Student: The target is a HEPN domain-containing protein from Burkholderiaceae: MAARKPVQLALDEPQVVRLERMQNKVMVQELLRAAVQKFQDTTVQGVSDPTKFEAAYDAILFAALAVFAAQGYRITAAHGHHRVALEGLVGSLGGSQLLLDELDGLLSIRNEKYTGFVTVRAPDMRLALDHARRILDDTSHWLQEHYPGMLKT
The starting minibinder is: METLKELEEEAEELIKELVAELKAGKVDDAFREKLYRLQEVLSEMQEDYGADVSSFYRLIKKKAANN

Predicted complex (target, then binder):
């Protein structure tokens, strides 16, 4: 089953994905700016692998929120909202099931990090960085193609 | 003020219409208004009546899977 788009998720998961009456250009730009800033934080010298992982993961999440917001949807704080955000991002970008599975893997590592059961290893950090870079590029291109007005200052 | 039964019936009808329209690729302003209304109805059922709306989530997934 292909990753669902925000419109399908708003129907399937109405407690998590809310349709807003109006698109919010400022919100889209702030989320995208936050995503870029988080990715830039991963390049700071002396930052530990777990910290780079967390920043890369946050960049992916903020990109997902920006993609939802551009389409008029808001992600709530309901249980499981990270997974829903990642699915809707992949669905919007036209990504494969493999990409969704890999992002699910990053979410699992992130959740285990906060429970103290798993230390982030260098391969995990590198995978997160690679996905964050590609997703930011793909999200920027997607927004320019489908919602160019959202990117204008 | 709508009764719980009235809200349940409206939710079921909206779900049927939304699933069919989404499958047909008809995602226009009318679709979005129905989607917004469905989310309001489900929220009212939960907040005003304390109703369990999980059966409607299951109904949506069941209808979406039927092809």
């Amino acid at each position: 089953m292909a990753a669902r788009k925000p419109v399908q998720l708003a129907l399937d998961e109405p407690q998590v994905v809310r349709l807003e009456r109006m698109q919010n250009k400022v919100m889209v730009q702030e989320l995208l700016r936050a995503a870029v800033q988080k990715f830039q934080d991963t390049t700071v010298q002396g930052v530990s692998d777990p910290t780079k992982f967390e920043a890369a993961y946050d960049a992916i999440l903020f990109a997902a929120l920006a993609v939802f917001a551009a389409q008029g949807y808001r992600i709530t704080a309901a249980h499981g909202h990270h997974r829903v955000a990642l699915e809707g991002l992949v669905g919007s970008l036209g990504g494969s099931q493999l990409l969704l599975d890999e992002l699910d893997g990053l979410l699992s590592i992130r959740n285990e990090k906060y429970t103290g059961f798993v230390t982030v290893r260098a391969p995990d950090m590198r995978l997160a960085l690679d996905h964050a870079r590609r997703i930011l590029d793909d999200t920027s291109h997607w927004l320019q193609e489908h919602y160019p007005g959202m990117l204008k200052t | 003020m709508e009764t719980l039964k009235e809200l349940e019936e409206e939710a079921e009808e909206l779900i049927k219409e939304l699933v069919a329209e989404l499958k047909a690729g008809k995602v226009d302003d009318a679709f979005r208004e129905k989607l917004y209304r469905l989310q309001e109805v489900l929220s009212e059922m939960q907040e005003d009546y304390g109703a369990d709306v999980s059966s409607f989530y299951r109904l949506i997934k069941k209808k979406a899977a039927n092809n």

Tutor: All structures and binding effects here are computed predictions, not measurements.

Student: Binder Leu18 rests on target Leu11, and Gln39 touches target Arg18 and hydrogen-bonds to the backbone of Ala10, Val17 and Leu19. Val53 and Ala64 lack steady contacts. Do Leu18→Met, Gln39→Asn, Val53→Ile and Ala64→Arg make the binder less effective?

Tutor: Yes, far less in the prediction, which finds no reliable pose. Shorter Asn may not reach that backbone, but no single mutation can be blamed.

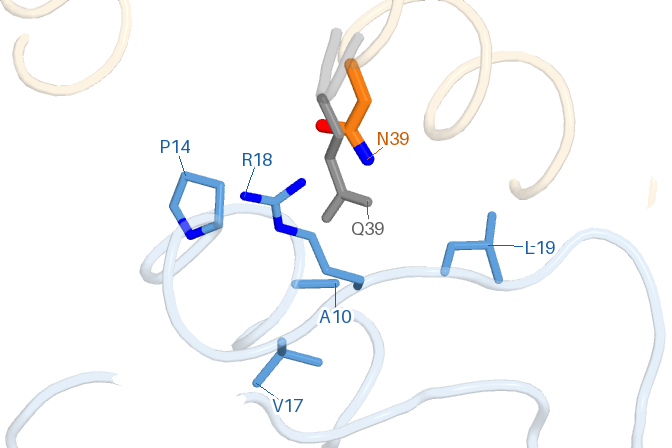
Gln39→Asn near target Ala10, Val17 and Leu19, with the old side chain gray, the new orange and target residues blue. The close-ups each come from a single predicted structure, whose polar contacts are dashed; the text counts only contacts that most of the models share.

Student: What's the likely effect of Leu18→Val alone, beside target Leu11 on the first helix?

Tutor: Likely a gain in binding, making this mutant the reference for comparison. Val still touches Leu11, while binder Leu35 stops doing so. The contacts don't explain the gain.

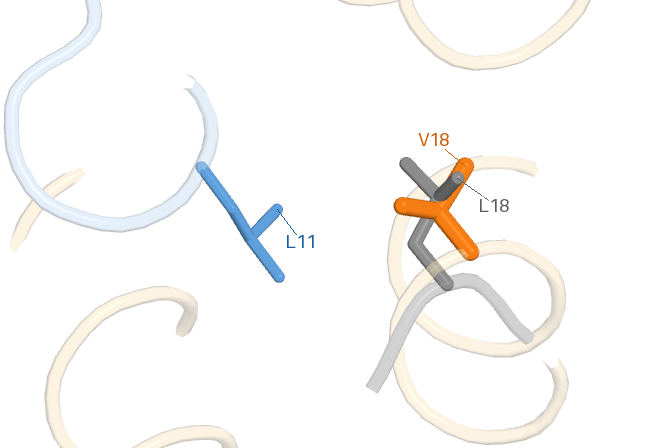
Leu18→Val beside target Leu11.

Student: On the second helix, Tyr36 lies against target Leu19 and Arg21, and Ser43 hydrogen-bonds to target Arg18. Are Tyr36→Arg and Ser43→Asp, with Val18→Ile and Gln39→Trp, expected to enhance or reduce affinity?

Tutor: Expected to reduce it sharply, leaving no credible pose. Bulky Trp cannot reproduce Gln's hydrogen bonding, and Arg36 might repel target Arg21, though neither is isolated.

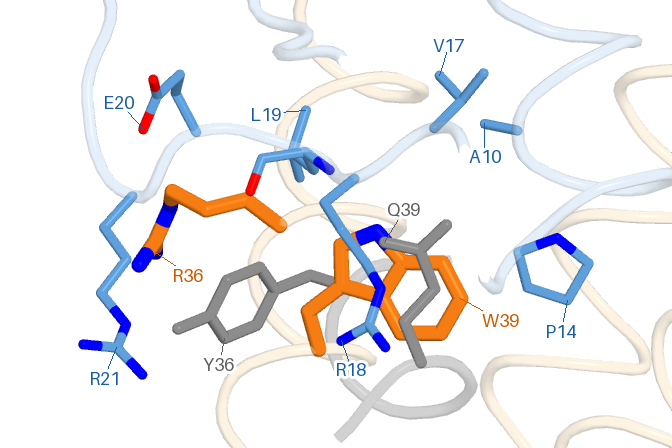
Gln39→Trp and Tyr36→Arg near target Val17, Leu19 and Arg21.

Student: Glu33 forms a salt bridge with target Arg21. Does Glu33→Pro weaken binding?

Tutor: Yes, it is predicted to. The bridge disappears, although binder Tyr36 gains a hydrogen bond to Arg21. Proline probably costs both charge pairing and helix stability.

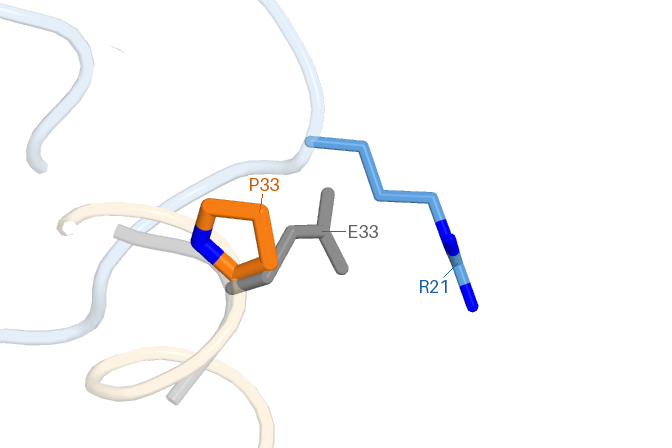
Glu33→Pro near target Arg21.

Student: Binder Val19 only grazes target Leu11. What is Val19→Ala likely to do?

Tutor: Likely improve binding, and it becomes the reference. The contact remains marginal; perhaps the benefit is alanine's stronger preference for helices.

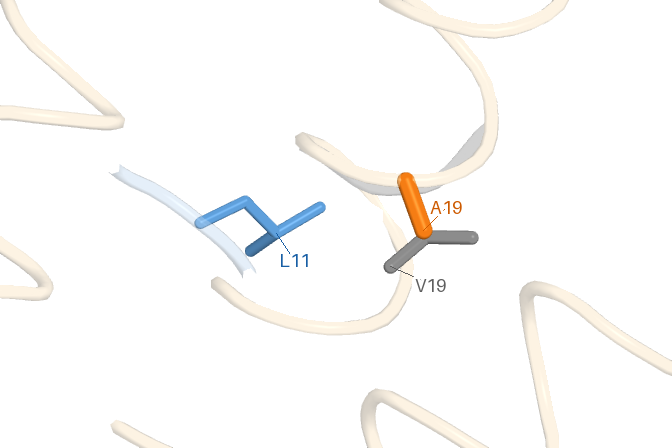
Val19→Ala near target Leu11.

Student: Met1, at the binder's tip, has no steady target contact. Should Met1→Ser raise or lower affinity?

Tutor: Neither is expected, so Met stays. Ser is also away from the target. Some distant contacts shift, and Gln39 loses its bonds to target Ala10 and Val17, without evident cost.

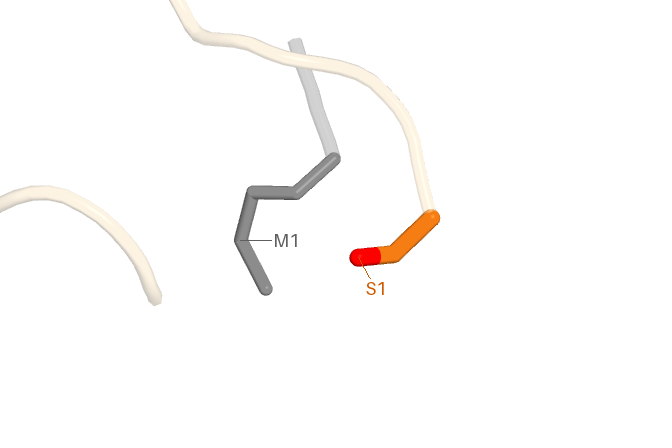
Met1→Ser, with no target residue close enough to draw.

Student: Arg32 touches target Leu19 and hydrogen-bonds to the backbone of target Gln71, while Leu38 brushes target Leu11. Do Arg32→Ile and Leu38→Tyr impair binding?

Tutor: Yes, in the model. Tyr38 settles against Leu11, but binder Ile60 loses it, and Ile32 only skims target Leu19 and Tyr73. The missing hydrogen bond may contribute.

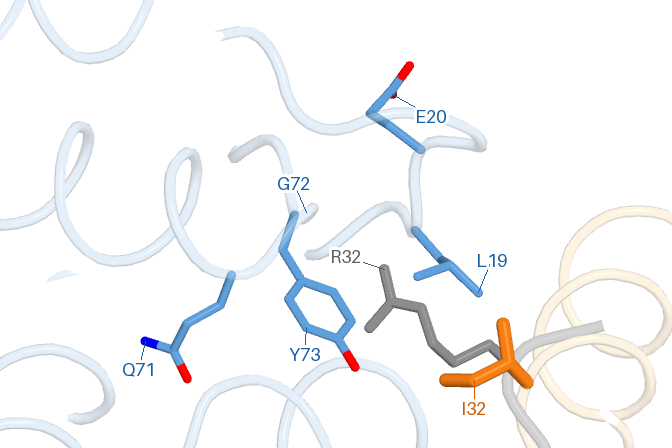
Arg32→Ile near target Leu19, Gln71 and Tyr73.

Student: Leu42 sits against target Pro14. What's the likely effect of Leu42→Phe with Glu33→Ile, at the Arg21 bridge?

Tutor: Likely a large loss. The binder shifts, and neither new residue holds a target contact. Losing the bridge may again matter, and Phe may be too bulky.

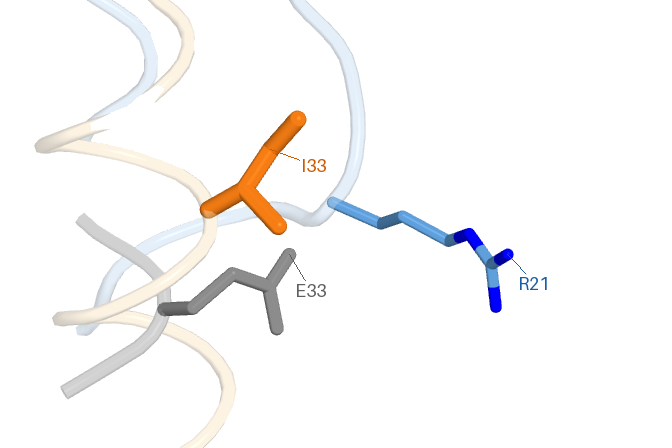
Glu33→Ile near target Arg21.

Student: Tyr36→Gly, Gln39→Ile, Leu42→Ala and Ser43→Met alter the face meeting target Pro14 and Val17 through Arg21. Are they expected to enhance or reduce affinity?

Tutor: To reduce it greatly, with no dependable pose. Stripping away packing surface and hydrogen-bonding groups together is the probable cause.

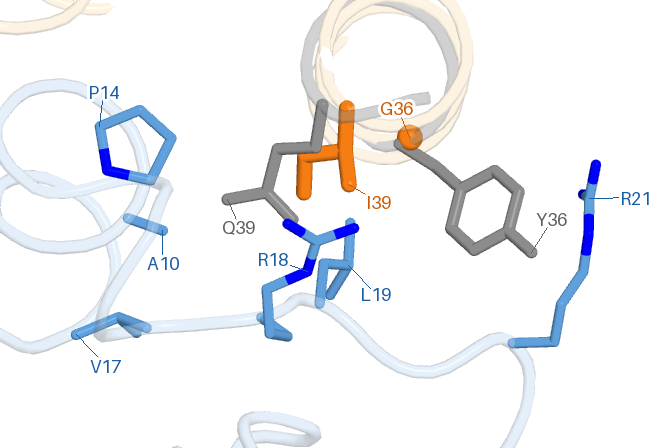
Gln39→Ile and Tyr36→Gly, overlaid on the reference pose near target Val17, Leu19 and Arg21.

Student: Ser55 and Ala64, on the third helix, make no steady target contact. Do Ser55→Gly and Ala64→Arg make the binder less effective?

Tutor: No, more effective by prediction, and both enter the reference. Arg64 reaches target Gln8 and Leu11 and forms a salt bridge with Asp12, while binder Leu35 regains Leu11. Gly55 contacts nothing, so Arg is the likelier contributor, though it did not rescue the first mutant.

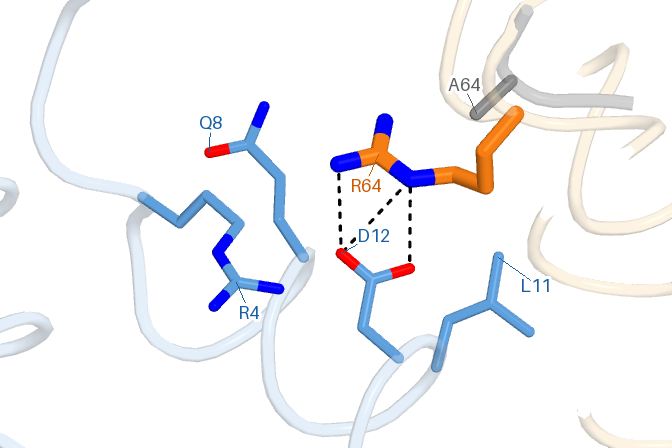
Ala64→Arg near target Gln8, Leu11 and Asp12.

Student: Leu35 nestles among target Ala10, Leu11 and Leu19, and Gln46 grazes target Gln15. What's the likely effect of Leu35→Gln and Gln46→His with Glu33→Lys and Gln39→Glu?

Tutor: Likely a severe loss, without a trustworthy pose. Plausibly, polar Gln dislikes the greasy patch, Lys repels target Arg21, and Glu cannot donate hydrogen bonds to the backbone.

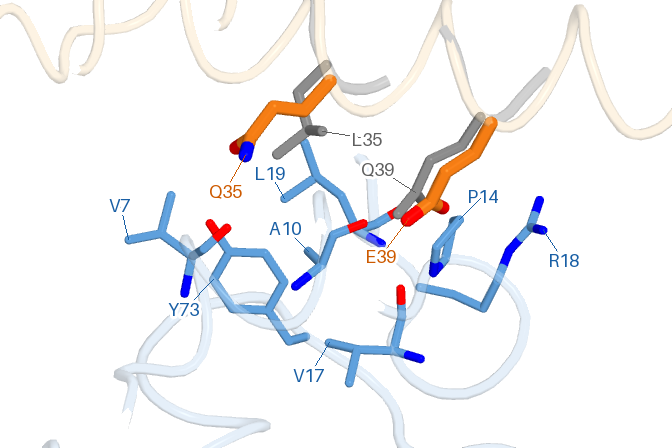
Gln39→Glu and Leu35→Gln, overlaid on the reference pose near target Ala10, Val17 and Leu19.

Student: Leu22 touches target Val7 and Gln8, and Phe31 also meets Val7. Should Leu22→His and Phe31→Tyr, plus Glu33→Asp and Tyr36→Phe beside target Arg21, raise or lower affinity?

Tutor: They are expected to lower it markedly, and no convincing pose emerges. Added polarity around Val7 is one suspect among several.

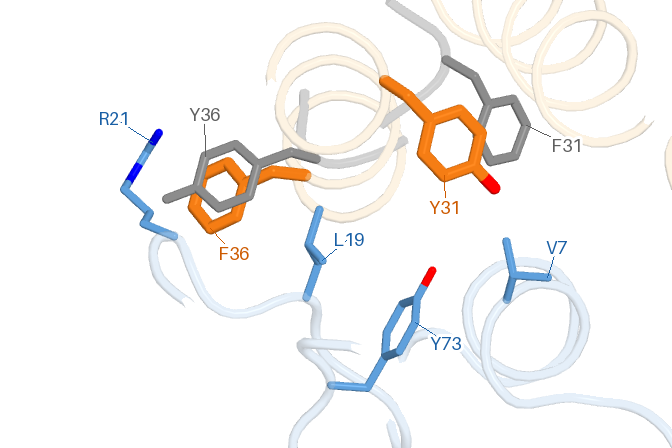
Tyr36→Phe and Phe31→Tyr near target Val7, Leu19 and Arg21.

Student: Do Phe31→Ser and Leu35→Val, shrinking the side chains against target Val7, Ala10, Leu11 and Leu19, weaken binding?

Tutor: Yes, the prediction is weaker. The binder repositions, Ser31 has no steady contact, and Val35 keeps only Leu11. The smaller residues probably cannot fill the original interface.

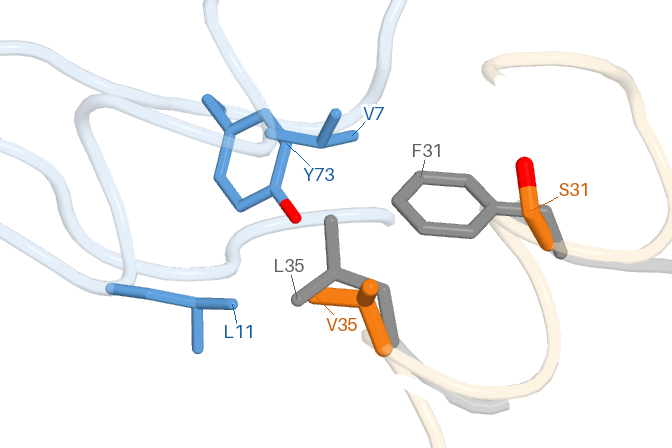
Leu35→Val and Phe31→Ser near target Val7, Leu11 and Tyr73, with the old binder overlaid on the new pose.

Student: What's the likely effect of Leu35→Val alone?

Tutor: Likely a large loss. Val keeps target Leu11 and Leu19 but misses Ala10, and binder Gln39 loses its bonds to Ala10 and Val17. Similar changes accompanied Met1→Ser harmlessly, so contacts explain this only partly; Val may also fill the space poorly and strain the helix.

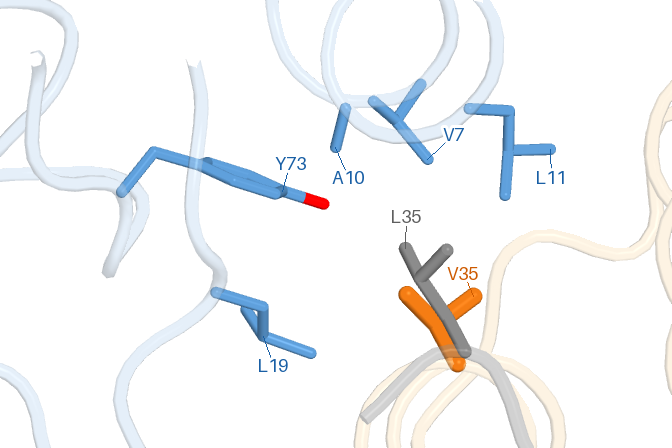
Leu35→Val near target Ala10, Leu11 and Leu19.

Student: Val18 and Arg64 both touch target Leu11, and Arg64 pairs with Asp12. Are Val18→Ser and Arg64→Lys expected to enhance or reduce affinity?

Tutor: To reduce it heavily, leaving the pose uncertain. Lys preserves the charge, but both mutations may weaken packing around Leu11.

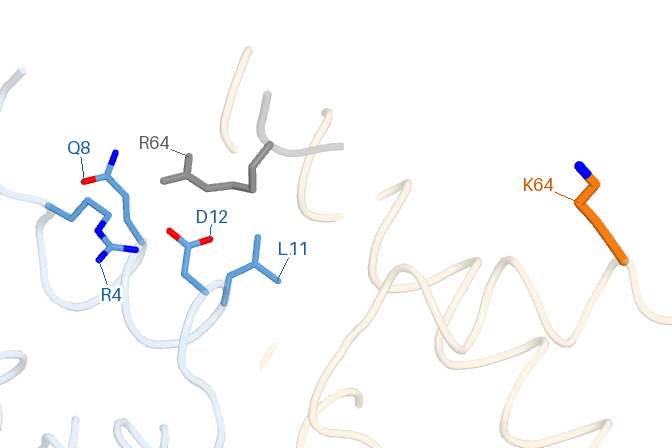
Arg64→Lys, overlaid on the reference pose near target Gln8, Leu11 and Asp12.

Student: Ser43 hydrogen-bonds to target Arg18, while Glu13, Met45 and Asn67 lack steady contacts. Do Glu13→Arg, Ser43→Asp, Met45→Ile and Asn67→Gln make the binder less effective?

Tutor: No, it is predicted to be more effective, and all four join the reference. Asp43 forms a salt bridge with Arg18, while the others still make no steady contact. That bridge is a plausible reason, but it isn't isolated, and Asp43 also appeared in the much poorer Trp39 mutant.

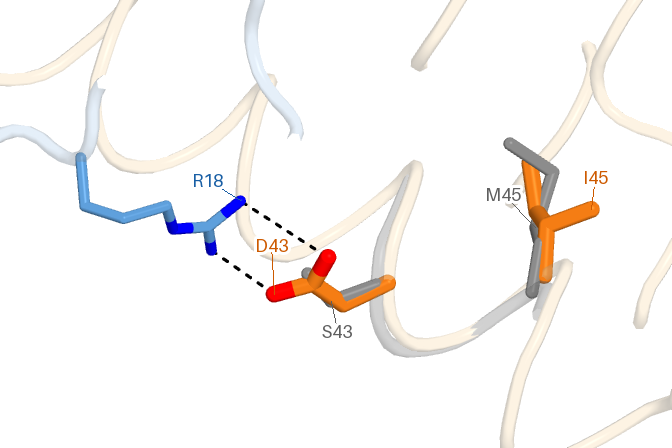
Ser43→Asp and Met45→Ile, with target Arg18.

Student: What are Phe31→Trp, against target Val7, and Arg64→Lys, at target Gln8, Leu11 and Asp12, likely to do?

Tutor: Likely cost a great deal of binding. Trp keeps Val7 and Lys keeps the Asp12 bridge, but Lys loses Gln8 and Leu11 and approaches positively charged target Arg4. Charge alone may not suffice, although Trp's bulk could also be responsible.

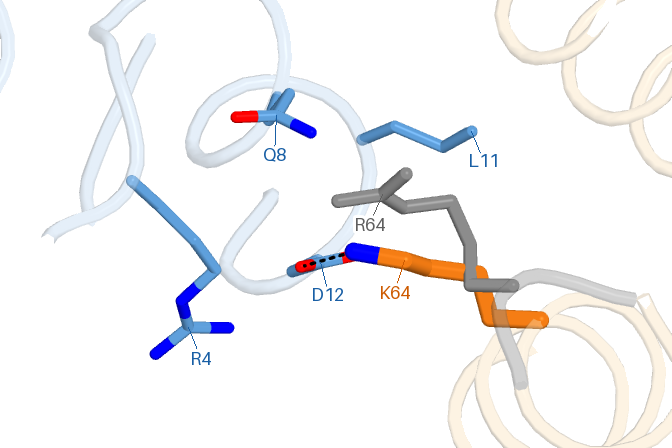
Arg64→Lys near target Arg4, Gln8, Leu11 and Asp12.

Student: In this reference, should Leu35→Val, amid target Ala10, Leu11 and Leu19, raise or lower affinity?

Tutor: A steep drop is expected again. Val retains only Leu19, binder Arg64 loses Leu11, and Gln39 loses its Ala10 and Val17 bonds. A new bridge from binder Glu40 to target Arg21 doesn't compensate, suggesting that leucine's fit matters more.

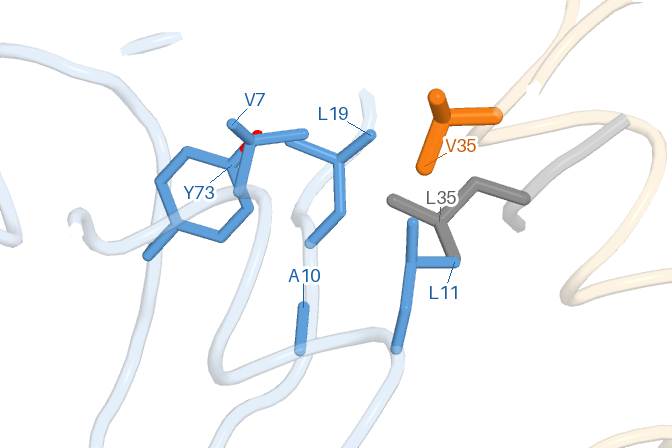
Leu35→Val near target Ala10, Leu11 and Leu19.

Student: Does Arg64→Asp, at the salt bridge with target Asp12, weaken binding?

Tutor: Yes, drastically in the model. Asp hydrogen-bonds to target Gln8 but loses Leu11 and places a negative charge beside Asp12, probably turning attraction into repulsion.

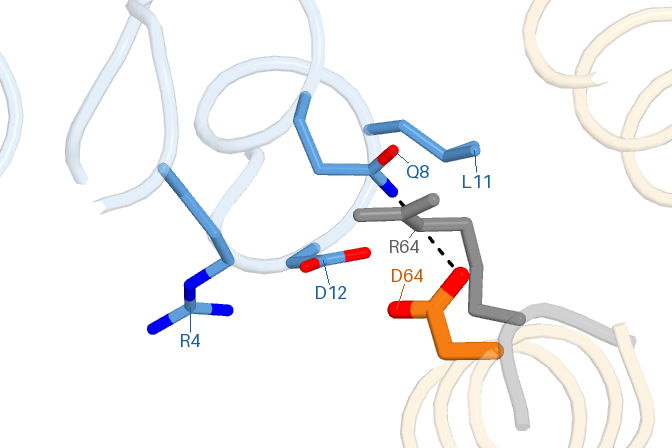
Arg64→Asp near target Gln8, Leu11 and Asp12.

Student: Which design is best overall?

Tutor: The reference carrying Glu13→Arg, Leu18→Val, Val19→Ala, Ser43→Asp, Met45→Ile, Ser55→Gly, Ala64→Arg and Asn67→Gln. It is predicted to bind far better than the start, with a confidently modelled interface: METLKELEEEAERLIKEVAAELKAGKVDDAFREKLYRLQEVLDEIQEDYGADVSGFYRLIKKKRANQ

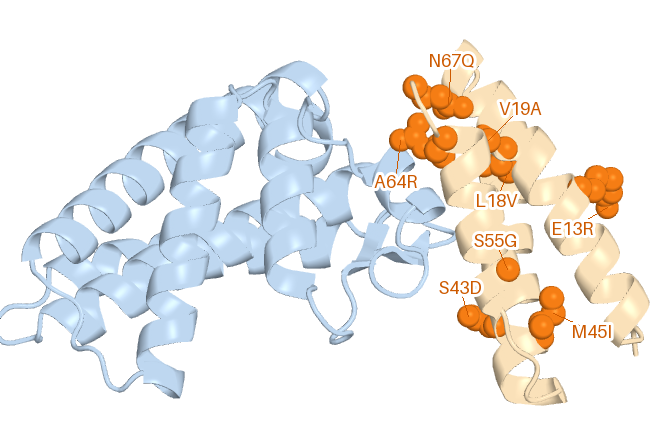
The final complex, with the target pale blue, the binder pale orange and side chains differing from the start as orange spheres.

Student: What does this target want from a binder?

Tutor: The predictions favor well-fitted hydrophobic side chains over target Val7, Ala10, Leu11 and Leu19. Binder Leu35 has the clearest support, joined by Val18, Leu22, Phe31 and Ile60, with small Ala19 at the edge.

They favor opposite charges around that patch: binder Arg64 for target Asp12, Glu33 for Arg21 and, less certainly, Asp43 for Arg18. Binder Gln39 and Arg32 hydrogen-bond to the target backbone, Tyr36 covers target Leu19 and Arg21, and Tyr57 meets Pro14 and Gln15, though none of these four is changed alone.

The predictions argue against shortening Leu35, putting proline at 33 or placing a negative charge at 64. More tentatively, they disfavor replacing Gln39, swapping Arg64 for Lys, or making the hydrophobic contacts polar.